How can a binder grip a surface where oily side chains sit among polar groups and exposed backbone? It has to cover the oily parts while giving each buried polar group a hydrogen-bonding partner. That is the problem this site on a bacterial bleomycin resistance protein poses for a nanobody. Every structure and binding outcome here is computed, and none is measured.

The target: MEFNRLTPELQVSNIAQSKLFYVKQLGFTVEFEREEDRFILISYEGSQLMLEEDHPEAWITEAPVFPRGRGINFQIEVNSLSSIIAKIKEYCITYFREPKEQWYRINNKEEGVKELLIQDPDGYLLRFQEYLGERDYTGLI

The starting nanobody: QVQLQESGGGLVQPGGSLRLSCAASGTIVSLYTMGWYRQAPGKERELVASIFPTGNTVYAESVEGRFTISRDNVKNTLYLQMNSLKPEDTAMYYCRDDNSGSWGQGTQVTVSS

Backbone model:
């Protein structure tokens, strides 16, 4: 198993709770785990997150409070949002932001994405994104 | 100080129902993830269900479809509705406030086979 060159590690309040959310409900894969450390590496279509349950010697900057990870969101590019949307509907997960198509200017073109945002059990903001391609930007002079 | 008081346990026949309550003080059940856990004799305490501040819920596979976690924000109380109870549901049930890590004293559920 190969680690991505950037792999975020999230402190979670309960690893069993997070595992149910990410693996059971959303369909992430457990790549490996160290049960004695209450630690797992999960992935979804090549994106990777490490989850570690709170403990006294954790590498944290401040005692965490809900929602955790303030000022960060994790963009997780997926092949299609349809699978995530189906899971959100099945498990009645609350959207932070409902699925929406957006186009962003890059020079004389726009790149399109469809994305949605949800929070995990500790409030970490997940941004699932499907790339829609490029189009010409007609407003550029 | 966080104080959690469970109630509603008891003896029930297989297929029966119980509703557990957890009265909370020193915390707010809608601001933090709250959970029900259980411990059978000689086993580790295991997660049964959690409810997130967003209202999202997770359930252990062994109870999904039979148990429902909920909260009453006015009464500051967490609930666990347990339907279709089985002998393997016999355990001491605890509520937990994830923010403080505090536990209640527990309430015994016994499902006689």
């Amino acid at each position: 198993m190969e680690f991505n060159r950037l792999t975020p590690e999230l402190q979670v309040s309960n690893i069993a709770q997070s595992k149910l959310f990410y693996v059971k409900q959303l369909g992430f894969t457990v790549e490996f785990e160290r049960e004695e450390d209450r630690f797992i590496l999960i992935s979804y279509e090549g994106s990777q997150l490490m989850l570690e349950e709170d403990h006294p010697e954790a590498w944290i900057t401040e005692a965490p409070v809900f929602p955790r990870g303030r000022g960060i969101n994790f963009q997780i590019e997926v092949n299609s949002l349809s699978s995530i949307i189906a899971k959100i509907k099945e498990y009645c997960i609350t959207y932070f932001r409902e699925p929406k198509e957006q186009w962003y200017r890059i020079n004389n073109k726009e790149e399109g994405v469809k994305e949605l945002l949800i929070q995990d059990p500790d409030g970490y903001l997940l941004r699932f994104q499907e790339y829609l391609g490029e189009r010409d930007y007609t407003g550029l002079i | 100080q966080v104080q959690l008081q469970e109630s509603g346990g008891g003896l029930v026949q297989p297929g029966g129902s119980l509703r557990l309550s957890c009265a909370a003080s020193g915390t707010i059940v809608s601001l933090y993830t709250m959970g029900w856990y259980r411990q059978a004799p000689g086993k580790e305490r295991e997660l049964v269900a959690s409810i997130f501040p967003t209202g999202n819920t997770v359930y252990a596979e062994s109870v999904e479809g039979r148990f429902t976690i909920s909260r009453d924000n006015v009464k500051n109380t967490l609930y666990l509705q347990m339907n279709s109870l089985k002998p393997e549901d016999t355990a001491m049930y605890y509520c937990r406030d994830d923010n403080s890590g505090s536990w209640g004293q527990g309430t015994q559920v016994t499902v006689s086979s």

Numbering runs sequentially along each chain, not by an antibody scheme. Mutations are always in the binder, and each mutant is built on the running best and compared with it.

Is P53V with D98K affinity-enhancing, affinity-reducing or neutral? Strongly affinity-reducing, by prediction. In the starting design, P53 in CDR2 rests on target F66, and D98 in CDR3 hydrogen-bonds to target S13 and Q17. The mutant has no reliable pose. A long, positive lysine may not suit that polar spot, though valine could share the blame.

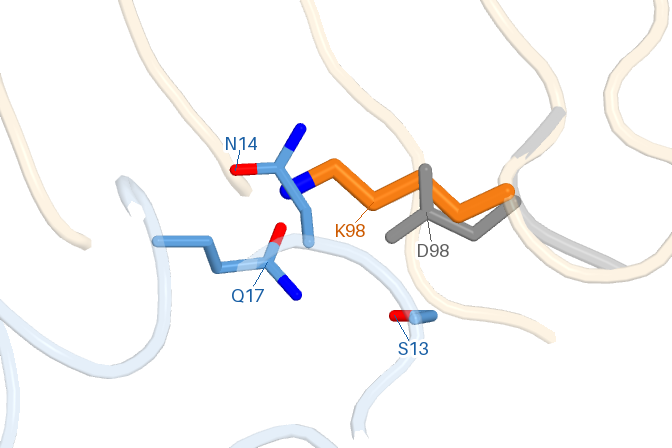
D98K overlaid on the earlier pose near S13, N14 and Q17, with the old side chain gray, the new one orange and target residues blue. In every panel, a dashed line is a polar contact in that particular model; the discussion ignores those that don't recur across predictions.

Does P53W with D98E compromise binding? Yes, it is predicted to. W53 keeps target F66 and reaches Q119, but E98 loses the hydrogen bonds to target S13 and Q17. Glutamate retains aspartate's charge, so its extra length may be the difficulty.

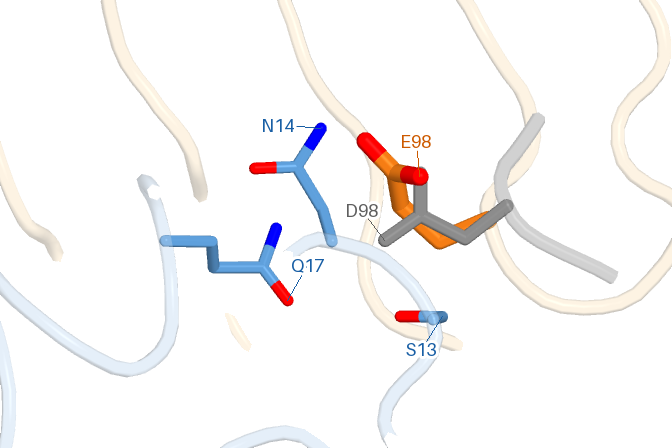
D98E beside target S13, N14 and Q17.

Is the combination of L31R, D98N and G101R an upgrade? No, a predicted downgrade. N98 keeps both hydrogen bonds but no longer packs on target S13, and binder F52 loses contact with target Q17. R31 in CDR1 only grazes target F66, as leucine did, and position 101 in CDR3 still has no lasting contact. No single cause stands out.

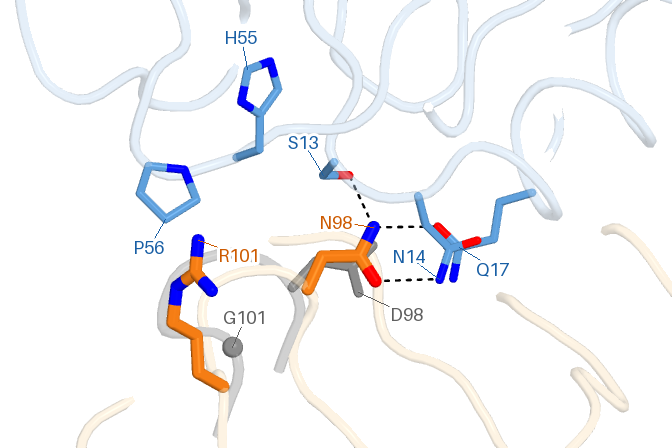
D98N and G101R with target S13, N14, Q17, H55 and P56.

I'm curious: do F52I, T54N and Y59M together hold the target more firmly? No, far less firmly in the prediction, which settles on no dependable pose. Of these CDR2 residues, F52 lies against target Q17, F21 and P121, T54 bonds through its backbone to target T94, and Y59 skims target L20. Losing the broad ring at 52 is a plausible cause.

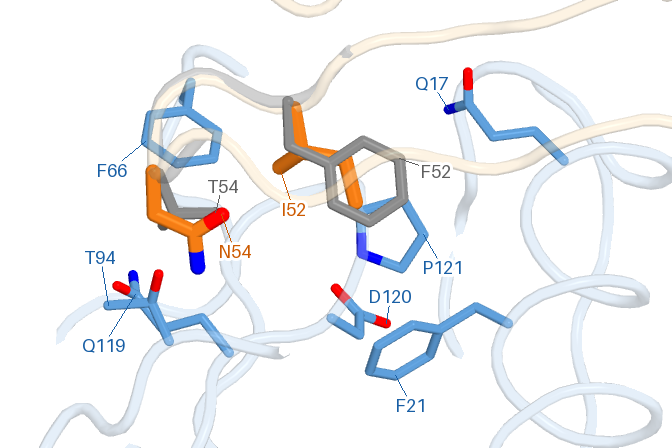
F52I and T54N overlaid on the earlier pose, with target Q17, F21, T94 and P121.

True or false: P53I with Y59W strengthens binding? False; predicted binding is essentially unchanged. I53 keeps target F66, and the larger W59 reaches target Y91. Binder T54 gains packing but loses its bond to target T94, while binder T33 and F52 each give up a contact. Gains and losses seem to cancel.

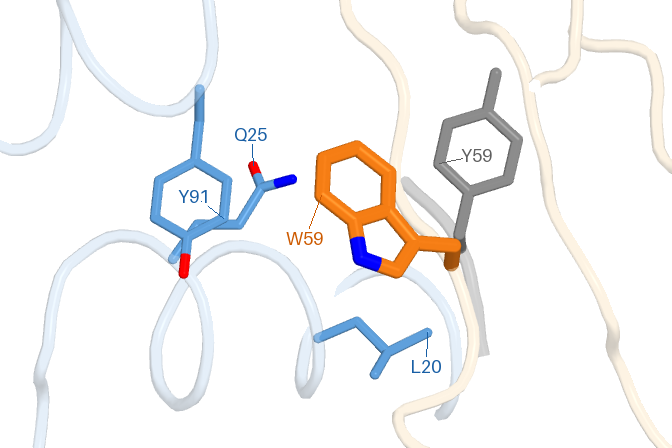
Y59W with target L20, Q25 and Y91.

If I dropped F52Y with Y59F from the panel, would I miss a better binder? No; predicted binding falls steeply, and no convincing pose emerges. Position 59 loses a hydroxyl at the fringe of the interface, while 52 gains one where its ring meets target F21 and P121. That added group may lack room or a partner.

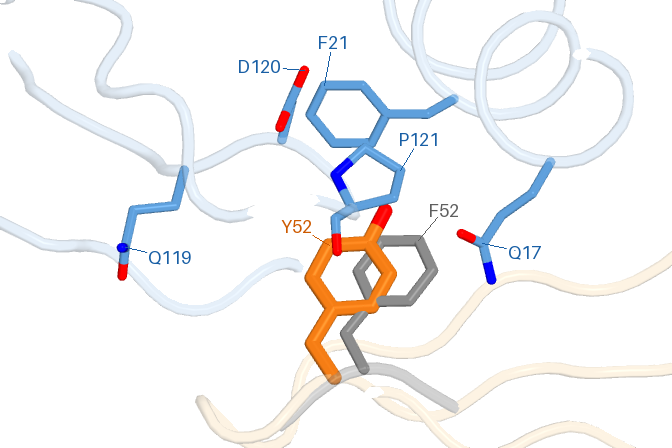
F52Y with target Q17, F21 and P121.

How would you categorise L31Y with Y59R? As affinity-neutral in the model. Before and after, position 31 only brushes target F66 and position 59 only brushes target L20. Such marginal positions appear to tolerate quite different chemistry.

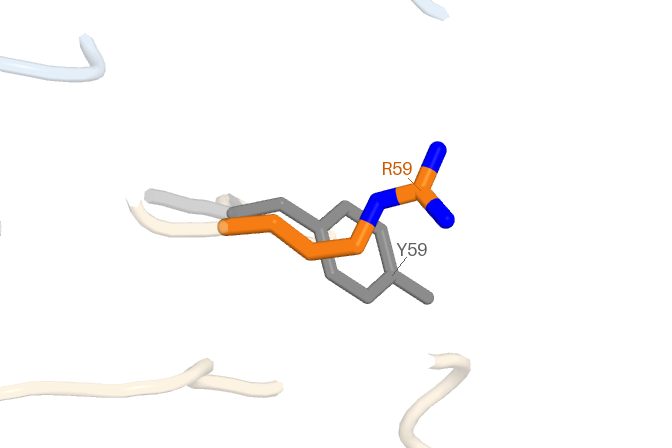
Y59R, with no target residue close enough to draw.

Do Y59W, D98N and G101R together compromise binding? No, they are a predicted improvement, and all three carry forward. W59 packs on target Y91, N98 keeps the hydrogen bonds to target S13 and Q17, and R101 has no stable partner. Binder T54 trades its bond to target T94 for packing on Q119, and binder F52 loses target F21. Each mutation has already appeared in a mutant that did not improve, so the benefit seems to depend on the combination.

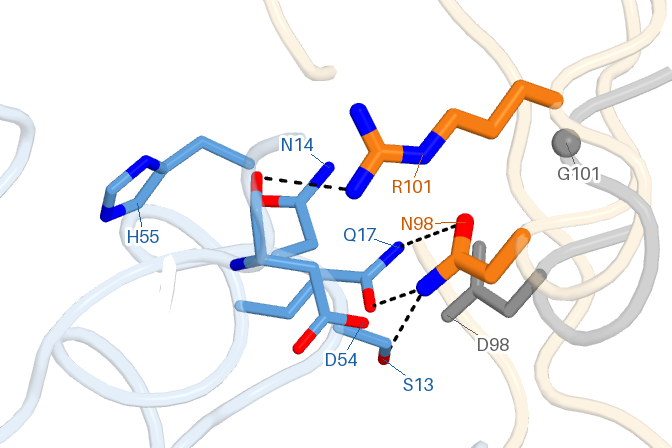
D98N and G101R with target S13, N14, Q17, D54 and H55.

Is P53F with T57I an upgrade? Yes, a predicted upgrade, and both join the running best. Proline touched only target F66, whereas F53 spreads across F66, Q119, P121 and G123. I57 keeps the backbone hydrogen bond to target Q25, which needs no particular side chain. Binder Y32 and T33 also gain packing, although Y37 and N56 each lose a hydrogen bond. The ring's wider coverage is the likeliest explanation, but P53F is not tested alone.

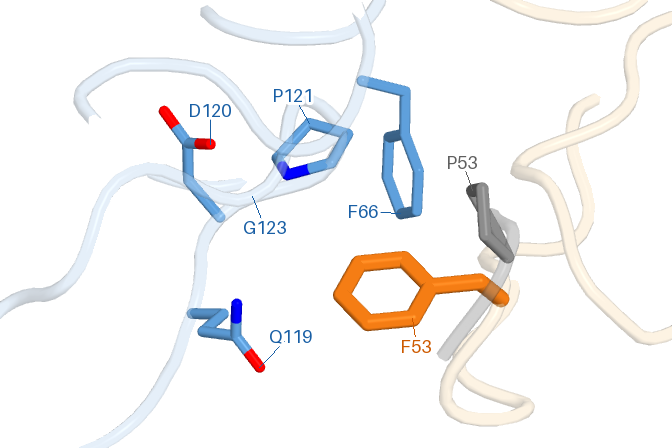
P53F with target F66, Q119, P121 and G123.

I'd like to know: does T33Y with F52K leave the target bound more firmly? No, much less firmly by prediction, with no trustworthy pose. T33 in CDR1 packs on target P121 and bonds to its backbone, and F52 covers the same proline. A bulky tyrosine may crowd this spot, while lysine brings charge to a largely oily patch.

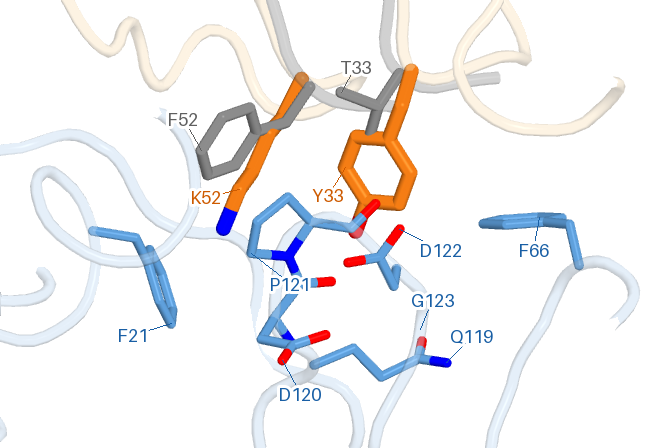
T33Y and F52K overlaid on the earlier pose, with target F21, F66, P121 and D122.

True or false: I28T with L31R strengthens binding? True, predicted binding improves, and both are kept. Yet position 28 in CDR1 has no steady contact either way, and 31 still only grazes target F66. Elsewhere, binder T54 swaps packing on target T94 for a backbone-to-backbone hydrogen bond, and binder N56 gains target Y91. The effect may be indirect, since the mutated residues' own contacts do not explain it.

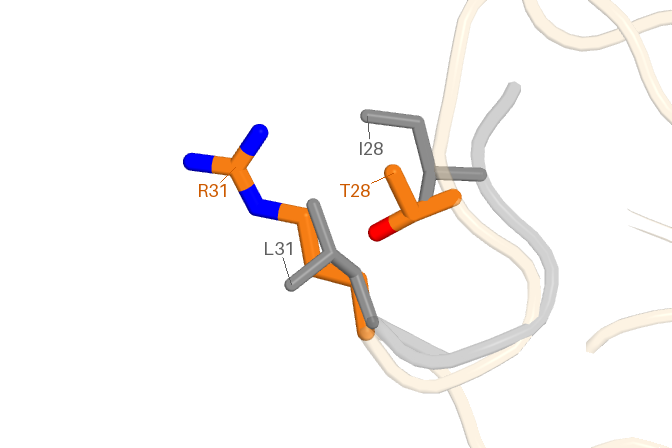
L31R and I28T, with no target residue close enough to draw.

I'm tempted to skip F52L with G55F; would I miss a better binder? No, predicted binding declines sharply. L52 still touches target Q17, F21 and P121, and F55 in CDR2 merely skims target C92 and T94. The contacts hardly explain the drop. Leucine may fill the space less well, or the loop may need glycine's flexibility.

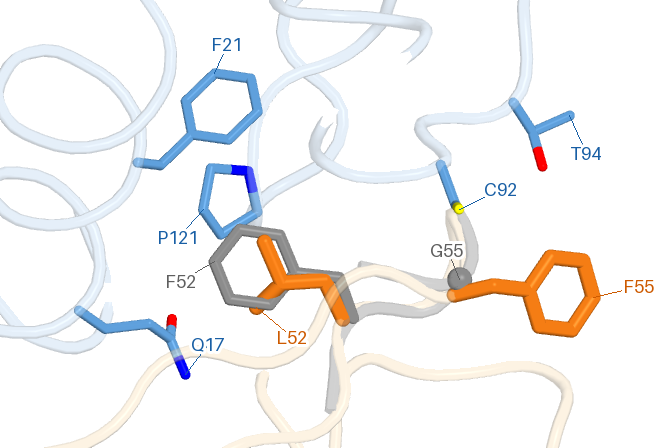
F52L and G55F with target Q17, F21, C92, T94 and P121.

Are Y32S, S50Y and I57V together affinity-enhancing, affinity-reducing or neutral? Heavily affinity-reducing in the model, which finds no secure pose. Serine removes the CDR1 ring that rests on target F66, and tyrosine replaces a small CDR2 residue that hydrogen-bonds to target Q17. Either could be costly, while valine could in principle keep the backbone bond to target Q25.

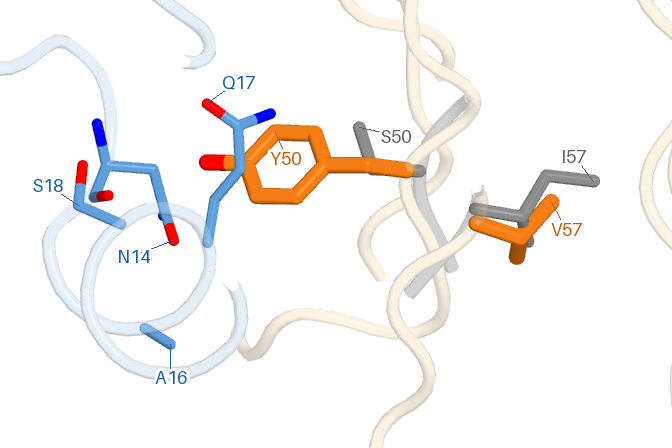
S50Y and I57V overlaid on the earlier pose, with target N14, A16, Q17 and S18.

Does T33E with F52R compromise binding? Yes, severely, according to a prediction that yields no credible pose. Both residues that clasp target P121 become long and charged. Burying charges there is probably costly, and glutamate cannot donate a hydrogen bond to the backbone as threonine can.

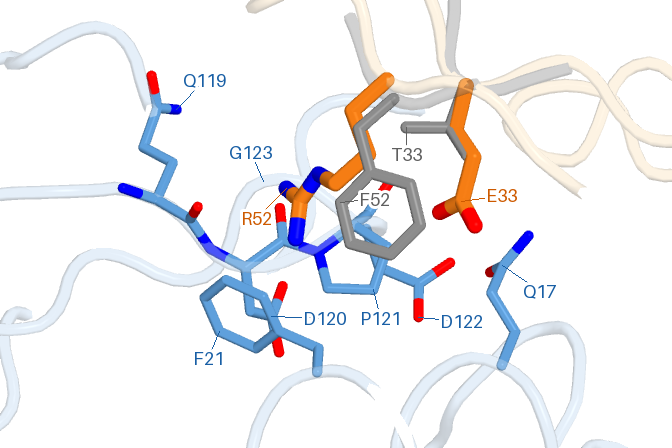
F52R and T33E overlaid on the earlier pose, with target Q17, F21, P121 and D122.

Is the set Y32R, F52P and F53L an upgrade? No, a large predicted downgrade, with no well-defined pose. It removes the aromatic rings that cover target F66, F21 and P121, and proline may also distort CDR2. These effects cannot be separated.

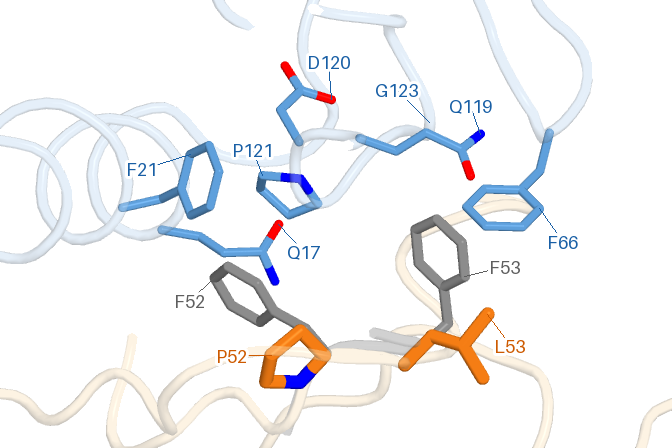
F53L and F52P overlaid on the earlier pose, with target Q17, F21, F66 and P121.

I wonder: does F52L with R96E give a firmer hold? No, a far weaker one is predicted. L52 again keeps phenylalanine's partners, while position 96 in CDR3 loses its faint touch on target S13. Binder R101 gains a salt bridge to target D54, but binder T33 loses packing on target P121, and binder T54 loses its backbone pairing with target T94. Both L52 mutants fare badly, which suggests that reaching the same partners is not enough.

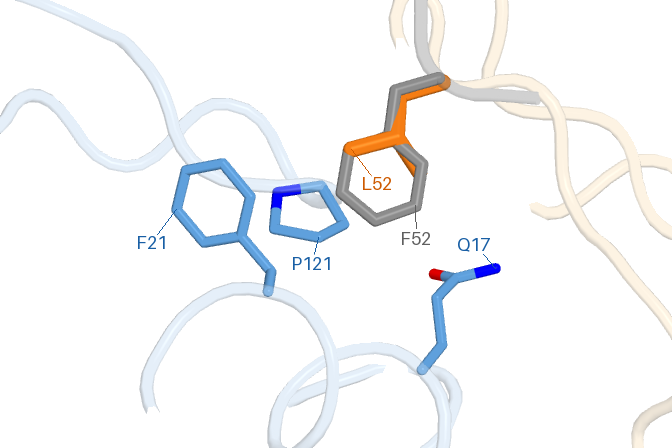
F52L with target Q17, F21 and P121.

True or false: F53P with N98D strengthens binding? False; restoring these starting residues makes predicted binding much weaker. P53 keeps target F66 but loses Q119 and G123. In the running best, N98 hydrogen-bonds to target Q17, D122 and the backbone of P121, whereas D98 bonds to S13 and Q17. Asparagine's amide can donate hydrogen bonds that aspartate cannot, and it avoids repelling D122, so both reversions plausibly contribute.

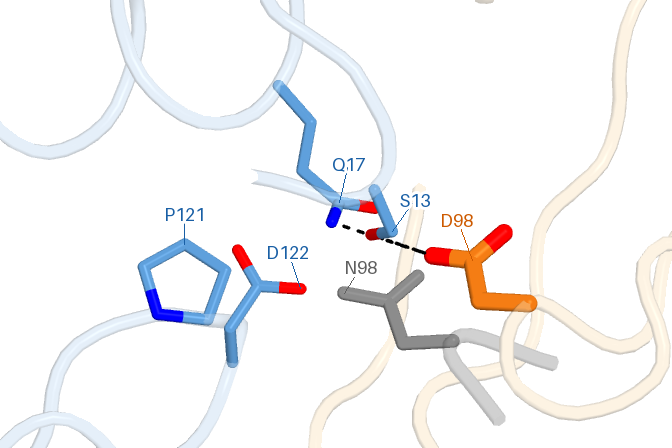
N98D with target S13, Q17, P121 and D122.

The best design overall carries I28T, L31R, P53F, T57I, Y59W, D98N and G101R. It has a confidently modelled interface and is predicted to bind far better than the start.

Its sequence: QVQLQESGGGLVQPGGSLRLSCAASGTTVSRYTMGWYRQAPGKERELVASIFFTGNIVWAESVEGRFTISRDNVKNTLYLQMNSLKPEDTAMYYCRDNNSRSWGQGTQVTVSS

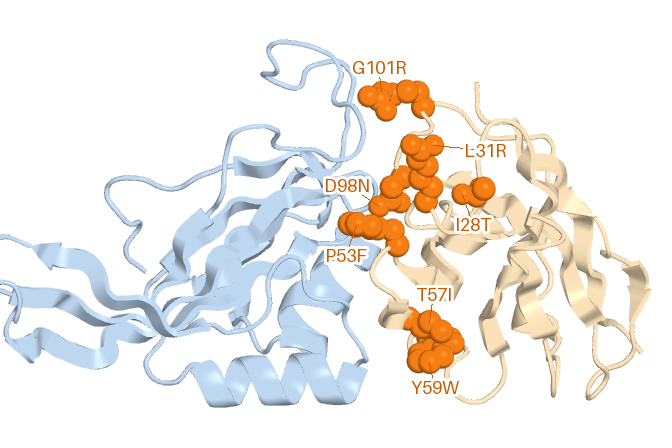
The final complex, with the target pale blue, the binder pale orange and the side chains that differ from the start as orange spheres.

What does this target want from a binder? The predictions favor an aromatic core, with binder F52 over target Q17, F21 and P121, and binder F53 and Y32 against target F66. Around it they favor compact polar side chains: binder T33 for the backbone of target P121, binder S50 for target Q17, and binder N98 for target Q17, P121 and D122. The backbone of binder positions 54 and 57 bonds to target T94 and Q25, and framework glutamates E44 and E64 pair with target R38 and K24. Binder positions 31 and 59 accept more variety.

The predictions argue against replacing F52, adding bulk or charge at 33, crowding 50, or placing a long charged residue at 98. Because every mutant changes several residues, these preferences are inferences from combinations.